# Replacements in a nanobody designed against an archaeal DNA-binding protein

Target, a DNA-binding protein from Archaea: MTAAQDDELTRLRQQRLVEMREQMENQAISQMQEEEQAAAELQNKSNLAMAMKTVLSSEARERLARLELSRPELAEQVRQQLADLDKEGRISIPVSDLSLKKILAGLEEKKHNSSIRRI

Starting nanobody (VHH), numbered sequentially along the chain: DVQLVESGGGVVQPGGSLRLSCVASGYTVVLLDIGWYRQAPGKEREKVAHINLFDTTKYADSAKGRFTISRDESKNTVYLQMNSLRPEDTAAYYCRAETFFTRTDYWGQGTLVTVSS

Here is the predicted structure of the unmutated complex.
Amino acid sequence: MTAAQDDELTRLRQQRLVEMREQMENQAISQMQEEEQAAAELQNKSNLAMAMKTVLSSEARERLARLELSRPELAEQVRQQLADLDKEGRISIPVSDLSLKKILAGLEEKKHNSSIRRI
Amino acid sequence: DVQLVESGGGVVQPGGSLRLSCVASGYTVVLLDIGWYRQAPGKEREKVAHINLFDTTKYADSAKGRFTISRDESKNTVYLQMNSLRPEDTAAYYCRAETFFTRTDYWGQGTLVTVSS
């Protein structure tokens, strides 16, 4: 190997080490961001669960808990929307089981109809 | 796509009564937050009455004790019962609805109420 070839090989090795370090750092940042997102979601779920103790009657909370067993994403969306409406002062608390039942029945009817294609 | 059609407007003498109807189509009235608004000639549109998804009602001071908003799920309709009507209640009355999840606003075309001798 010539001196010029030896210098180039050394530079390529140093460049590779820098690239590997950057890759490892990016992976660590991505993992931290995923953990932060997971922690934020857990905190929001806890906050919503606490809010529902005042927003919903006990019977209504039980109904929503039953919905969560089969439709967890829908149950969470309903909790979030009820919490938002309460924050805006647009609902009367506690929301009764009868009122929640009507809302959920309306959502099921809409979803059933939307599963029918236009054509 | 939500459509709202108002009806029940007309000409009535002071002290008379009218019942306005707002028929919703394309969406269940159970999932609608619904209000009645009115606009007299040369005036700004104002909220008169409101019923939320949980059947809680609110009224403007000018309507309290005289107007009643109610929901009929079987007909997919919201009513405004207007009693003890006064000349100052003369206006175009509009139904406004807001959907539960998307919070999208819809307006009807309006129905005219005239209170005169």

All structures and outcomes described here come from computational prediction rather than measurement.

## F54I

The predicted outcome of F54I for engagement of the target is essentially no change. In the starting design, F54 of CDR2 rests against the hydrophobic target residues L82, I91, V95 and I103. Isoleucine instead meets target S92 and S99. The contacts do not explain why this exchange costs so little. The starting design remains the current lead.

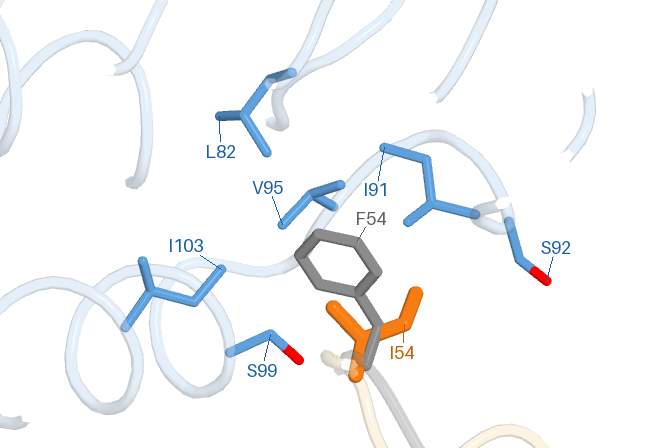
F54I beside target L82, I91, S92, V95, S99 and I103, with the old side chain in gray, the new one in orange and target residues in blue. Each close-up shows one of several predicted models, with close polar atoms joined by dashes; some don't hold up in repeat predictions, and the text doesn't count them.

## L31N

The binder with L31N is expected to bind about as avidly as the current lead. L31 of CDR1 lies along a target helix at I103, G106 and L107. Asparagine trades this packing for a hydrogen bond to the backbone of target I103, and binder V30 loses contact with target K102. The polar bond may offset the lost packing. L31 is kept.

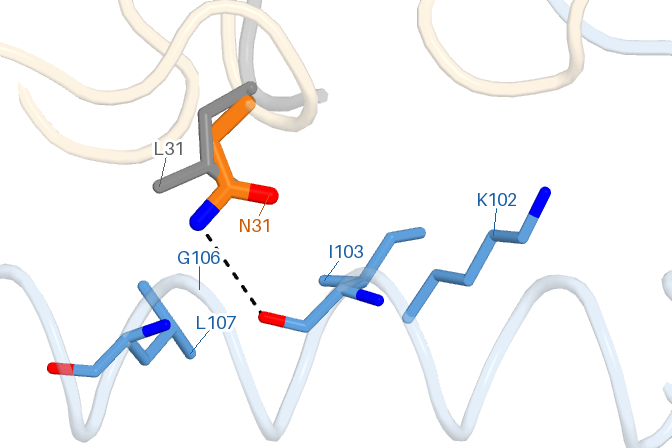
L31N with target K102, I103, G106 and L107.

## R103L

For R103L, the model predicts impaired binding. R103 of CDR3 forms a salt bridge with target E88, although it also sits near the like charge of target R90. With leucine, the binder cannot be placed reliably on the target. Losing the ion pair probably outweighs any relief from repulsion, and R103 is retained.

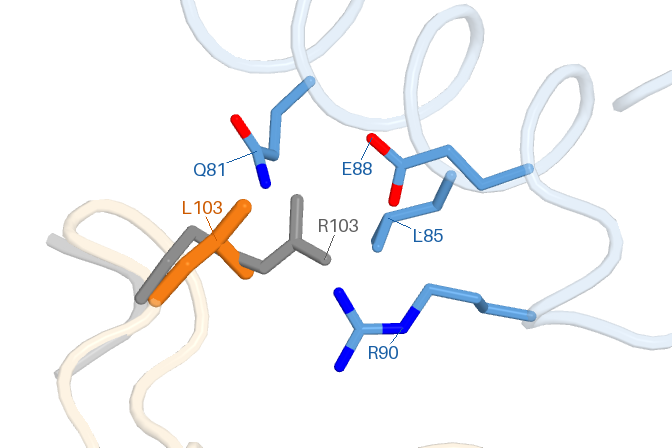
R103L with target Q81, L85, E88 and R90.

## Y27E and R103L

The computed outcome of combining Y27E with R103L is a loss relative to the current lead. Y27 of CDR1 touches target K110, while binder R103 pairs with target E88. Glutamate could in principle attract that lysine, but no dependable complex emerges to show it. Because R103L is unfavorable alone, the effect of Y27E is unresolved. Neither replacement is adopted.

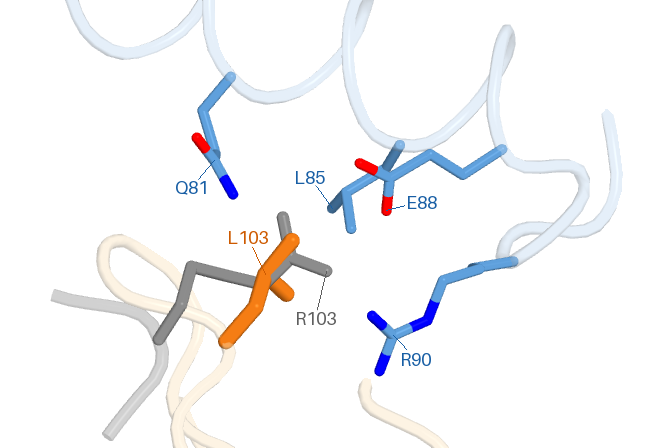
R103L in the double variant, with target Q81, L85, E88 and R90.

## Y27L

With Y27L, the binder is predicted to hold the target about as well as the current lead does. Leucine at this CDR1 position lies against target K110, as tyrosine does. The contact therefore appears to need neither the aromatic ring nor its hydroxyl group. The lead keeps Y27.

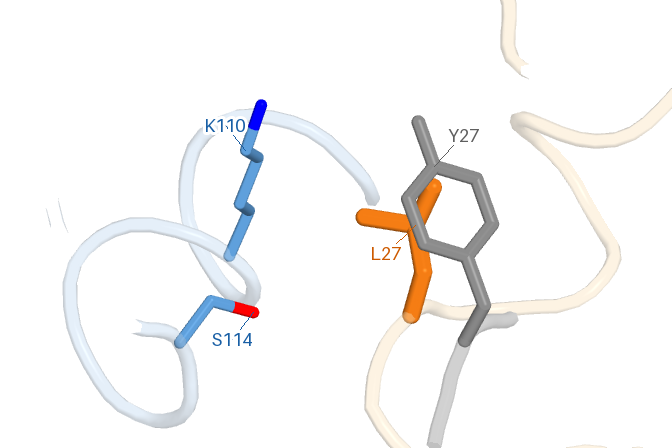
Y27L with target K110 and S114.

## D33G and F100E

Modelling D33G together with F100E indicates impaired binding. D33 of CDR1 forms a salt bridge with target R90. F100 of CDR3 leans on target Q81 and L85 and makes a backbone hydrogen bond with that glutamine. The variant, which has no trustworthy bound arrangement, removes a paired charge and puts a new charge beside a target leucine. Either replacement could be responsible, and both are discarded.

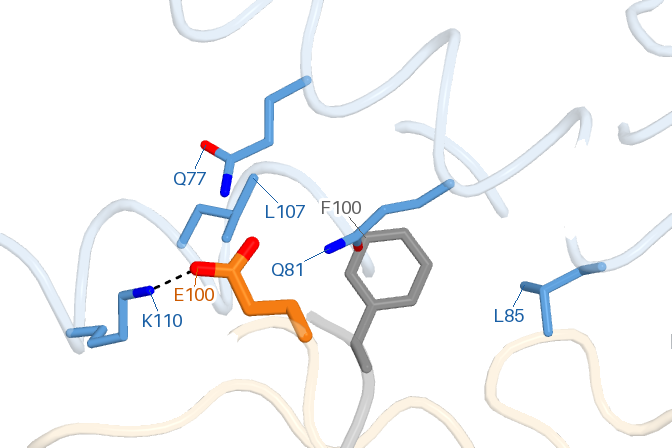
F100E in the double variant, with target Q77, Q81, L85, L107 and K110.

## F100R

The predicted result of F100R is a loss of target engagement. The binder's phenylalanine ring covers target Q81 and L85, whereas arginine leaves the position of the binder uncertain. A flexible, charged side chain is plausibly a poor substitute for a flat nonpolar ring on this helical surface. F100 stays.

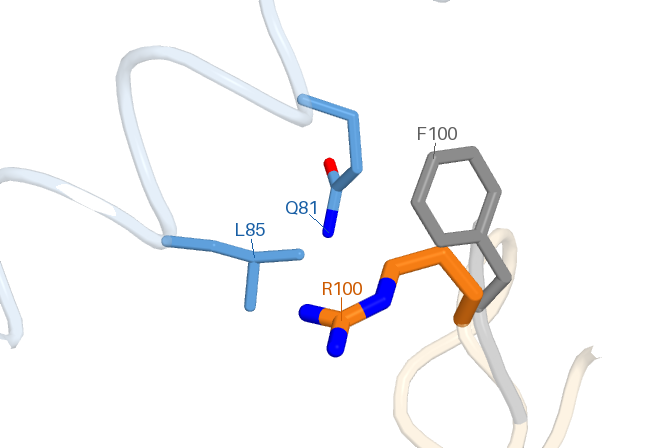
F100R laid onto the earlier design's pose, with target Q81 and L85.

## D33V

The binder with D33V is expected to bind less avidly than the current lead. Valine cannot reproduce the salt bridge from binder D33 to target R90, and the modelled complex is too uncertain for new contacts to be assigned. This single replacement suggests that the negative charge facing the target arginine matters. The lead is unchanged.

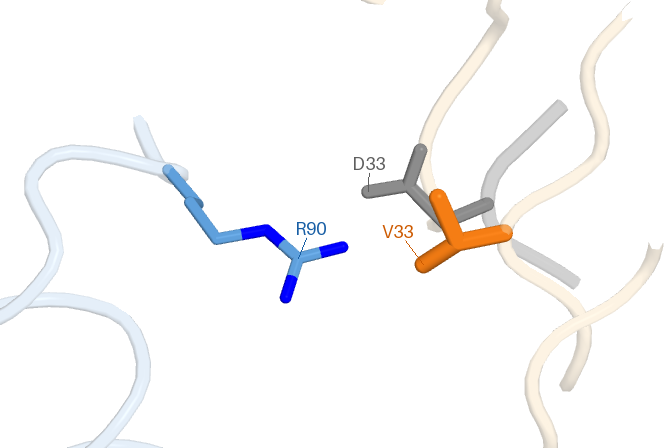
D33V with target R90.

## F101L

For F101L, the model predicts improved binding. F101 of CDR3 contacts target L74, Q77, V78, Q81 and L107. Leucine still packs against target Q77 and L107 and makes a backbone hydrogen bond with Q81. Its neighbor, binder F100, loses its own bond to that glutamine but now reaches target V78 and I103, while binder F54 parts from target L82.

The gain may come from the loop settling so that F100 covers more hydrophobic surface, even as position 101 touches less. This variant becomes the current lead.

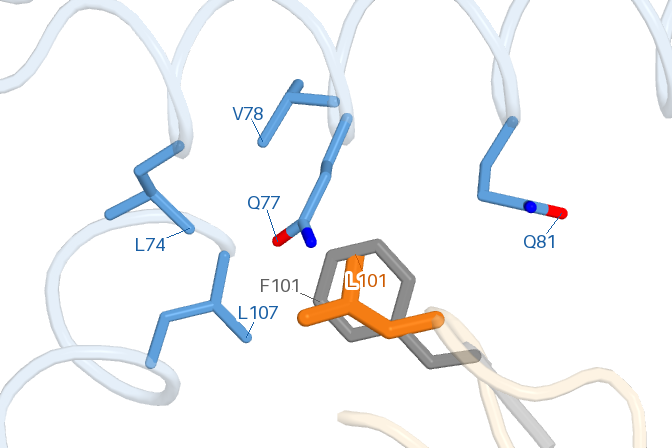
F101L with target L74, Q77, V78, Q81 and L107.

## F100I

The computed outcome of F100I is a large loss of engagement. In the current lead, binder F100 spans target V78, Q81, L82, L85 and I103. With isoleucine, no reliable binding geometry is found. Hydrophobicity alone thus seems insufficient: the shorter, β-branched side chain probably lacks the reach and flat face of the ring. The replacement is dropped.

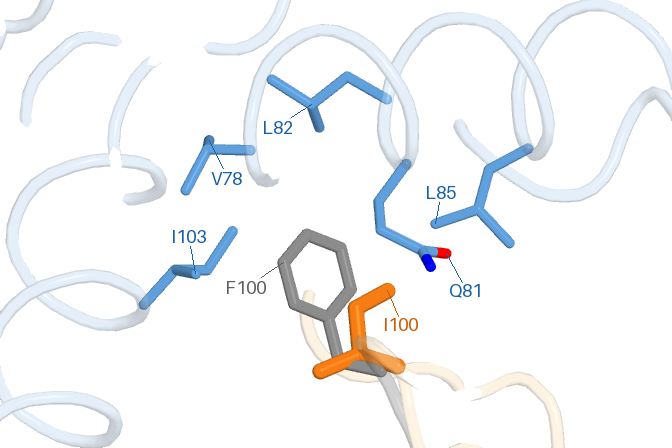
F100I with target V78, Q81, L82, L85 and I103.

## F54L

The binder carrying F54L is predicted to bind more avidly than the current lead. Binder F54 at this stage touches target I91, V95, S99 and I103, and leucine keeps only I91 and V95, both in a loop. Leucine may fit that loop more comfortably, although the contacts alone do not account for the gain. F54L joins F101L in the current lead.

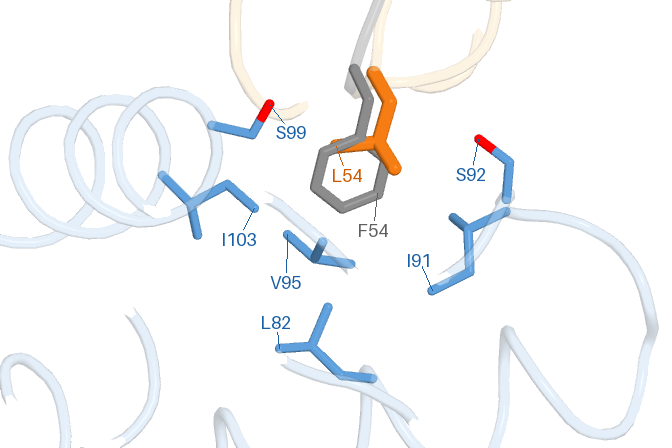
F54L with target L82, I91, S92, V95, S99 and I103.

## L54F and R103K

Modelling L54F with R103K indicates severely impaired binding. The restored phenylalanine in CDR2 adds target L82, S99 and I103 to its contacts. In CDR3, lysine stays against target Q81 but neither pairs with E88 nor approaches R90. Elsewhere, binder F100 gains a backbone hydrogen bond with target Q81, and binder T28 leaves target G106.

L54F undoes a favorable replacement, and the missing salt bridge plausibly deepens the loss, although R103K is not examined alone. Conserving a charge does not necessarily conserve its ion pair. The lead keeps L54 and R103.

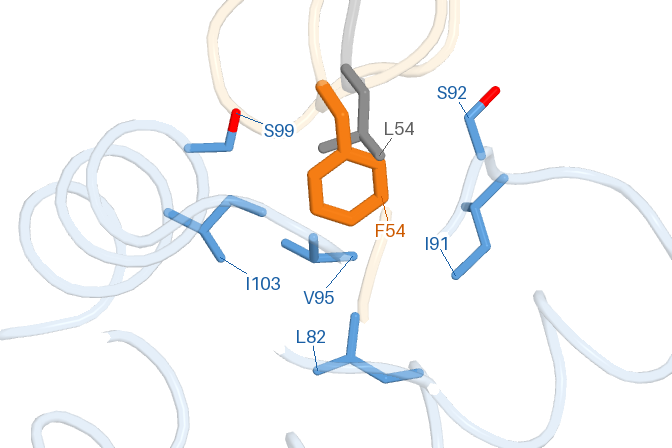
L54F in the double variant, with target L82, I91, S92, V95, S99 and I103.

## L101Y

The predicted effect of L101Y on engagement is negligible. Tyrosine preserves the packing of binder L101 against target Q77 and L107, extends to L74, and makes backbone hydrogen bonds with Q77 and Q81. Binder F100 also picks up target L107, and binder R103 picks up target L85. These additions bring no clear benefit, but the tolerance of a large ring suggests that the advantage of leucine over phenylalanine is not simply one of size. L101 is retained.

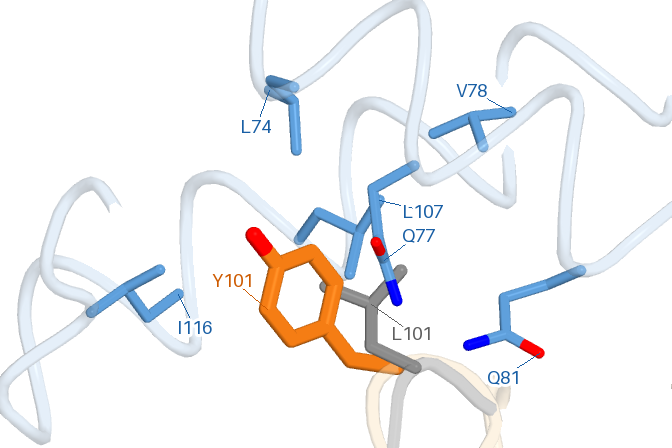
L101Y with target L74, Q77, V78, Q81, L107 and I116.

## V30I

The V30I variant is expected to bind about as avidly as the current lead. Valine and isoleucine at this CDR1 position both rest against target K102. The extra carbon finds no new partner, which is consistent with a neutral exchange between similar side chains. V30 stays.

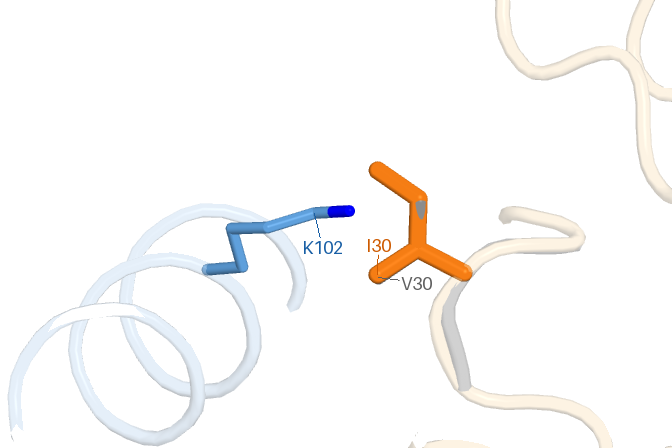
V30I with target K102.

## L53D

For L53D, the model predicts greatly weakened binding. L53 of CDR2 makes a hydrophobic contact with target I103, and the aspartate variant cannot be positioned with confidence. A carboxylate here would likely have to shed water against a nonpolar surface that offers no compensating charge. The lead keeps L53.

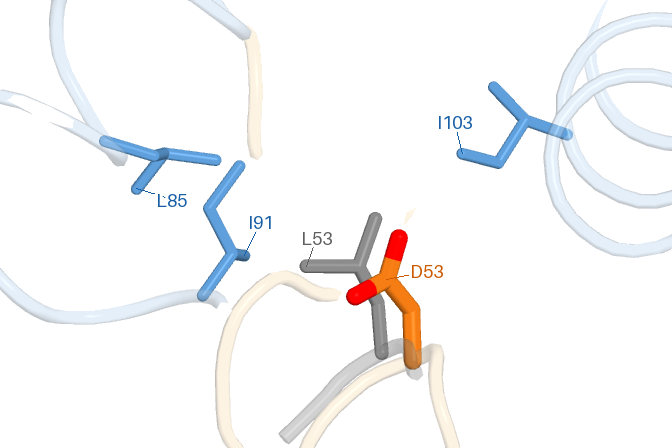
L53D laid onto the earlier design's pose, with target L85, I91 and I103.

## L54V

The computed outcome of L54V is little or no change in engagement. Valine maintains the contacts of binder L54 with target I91 and V95 and adds S92, which also forms a hydrogen bond with binder T56. A smaller aliphatic side chain appears adequate for this target loop, but it offers no clear advantage and is not carried forward.

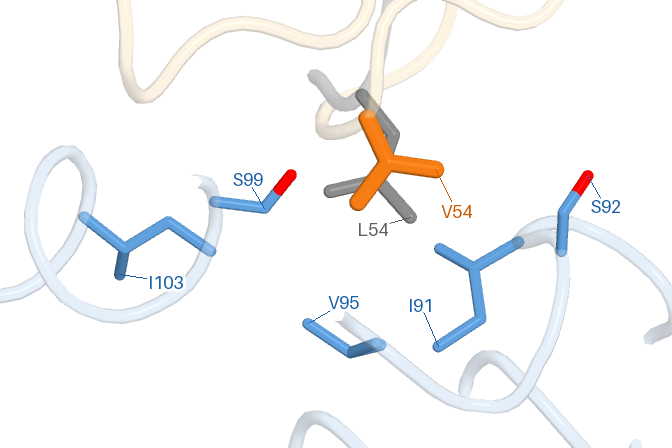
L54V with target I91, S92, V95, S99 and I103.

## Y27S and D33E

The binder with Y27S and D33E is predicted to bind more avidly than the current lead. By now binder Y27 has no persistent target contact, and serine makes none either. Glutamate at binder position 33 preserves the salt bridge with target R90. The rest of CDR1 shifts its contacts: V30 moves from target K102 to G106 and L107, L32 gains target L85, T28 loses target G106, and L31 loses target I103.

The longer acid may let the loop resettle while holding its ion pair, but removing the tyrosine could also alter the loop, so neither replacement can be credited alone. Both enter the current lead.

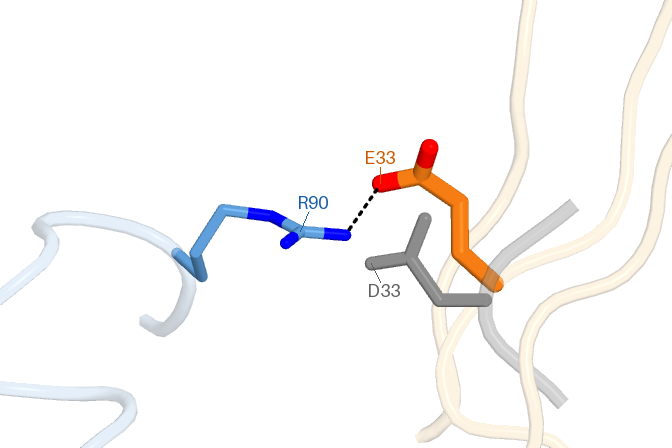
D33E in the double variant, with target R90.

## N52M

Modelling N52M indicates impaired binding. N52 of CDR2 forms a hydrogen bond with the backbone of target R90, whereas methionine only lies against that residue. Binder L32 also comes to touch target R90, but binder L54 loses target I91 and V95, and the salt bridge between binder D55 and target K102 disappears. The asparagine bond probably holds CDR2 in register with the target loop. N52 is retained.

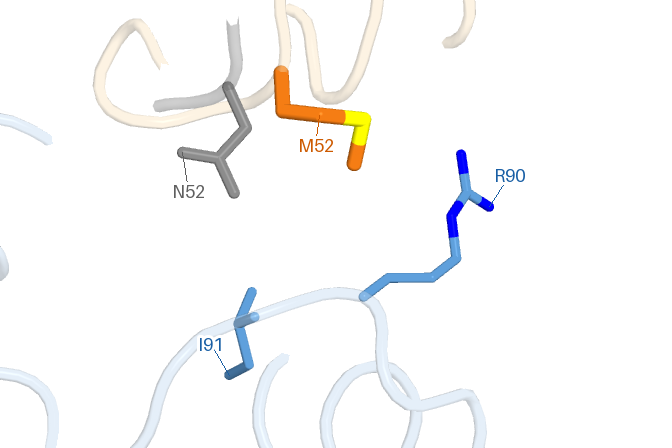
N52M with target R90 and I91.

## The design with Y27S, D33E, F54L and F101L

Best design overall: DVQLVESGGGVVQPGGSLRLSCVASGSTVVLLEIGWYRQAPGKEREKVAHINLLDTTKYADSAKGRFTISRDESKNTVYLQMNSLRPEDTAAYYCRAETFLTRTDYWGQGTLVTVSS

This design is predicted to bind far better than the starting nanobody, and its interface is modelled with confidence.

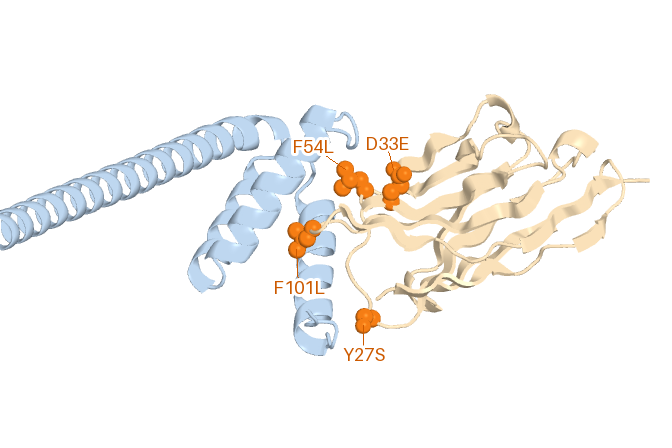
The whole final complex, with the target in pale blue, the binder in pale orange and the side chains that differ from the start as orange spheres.

## What the predictions favor against this target

The predictions favor nonpolar packing against the target helices, centered on binder F100, whose ring spans target V78, Q81, L82, L85 and I103. Neither arginine nor isoleucine substitutes for it. Binder L53 meets target I103 and appears to need a nonpolar side chain, since aspartate is strongly disfavored. At binder position 101, facing target Q77 and L107, leucine is preferred to phenylalanine, and tyrosine does about as well as leucine. At binder position 54, leucine or valine suits target I91 and V95, while phenylalanine touches more of the target but fares worse than leucine.

Beside this patch, the predictions favor specific polar partners. Target R90 pairs with binder E33 and E98, and its backbone bonds to binder N52. Target E88 pairs with binder R103, a link that lysine does not reproduce in the variant containing it. Binder D55 pairs with target K102, although neither D55 nor E98 is tested by replacement. Binder positions 27, 30 and 31 appear more permissive.

The changes to avoid are removing the acid at binder position 33, giving up the hydrogen bond at 52 or the arginine at 103, and placing charge at 53 or 100. Overall, the predictions favor well-fitted hydrophobic side chains held by these polar contacts, and extra contacts alone are no sign of a better design.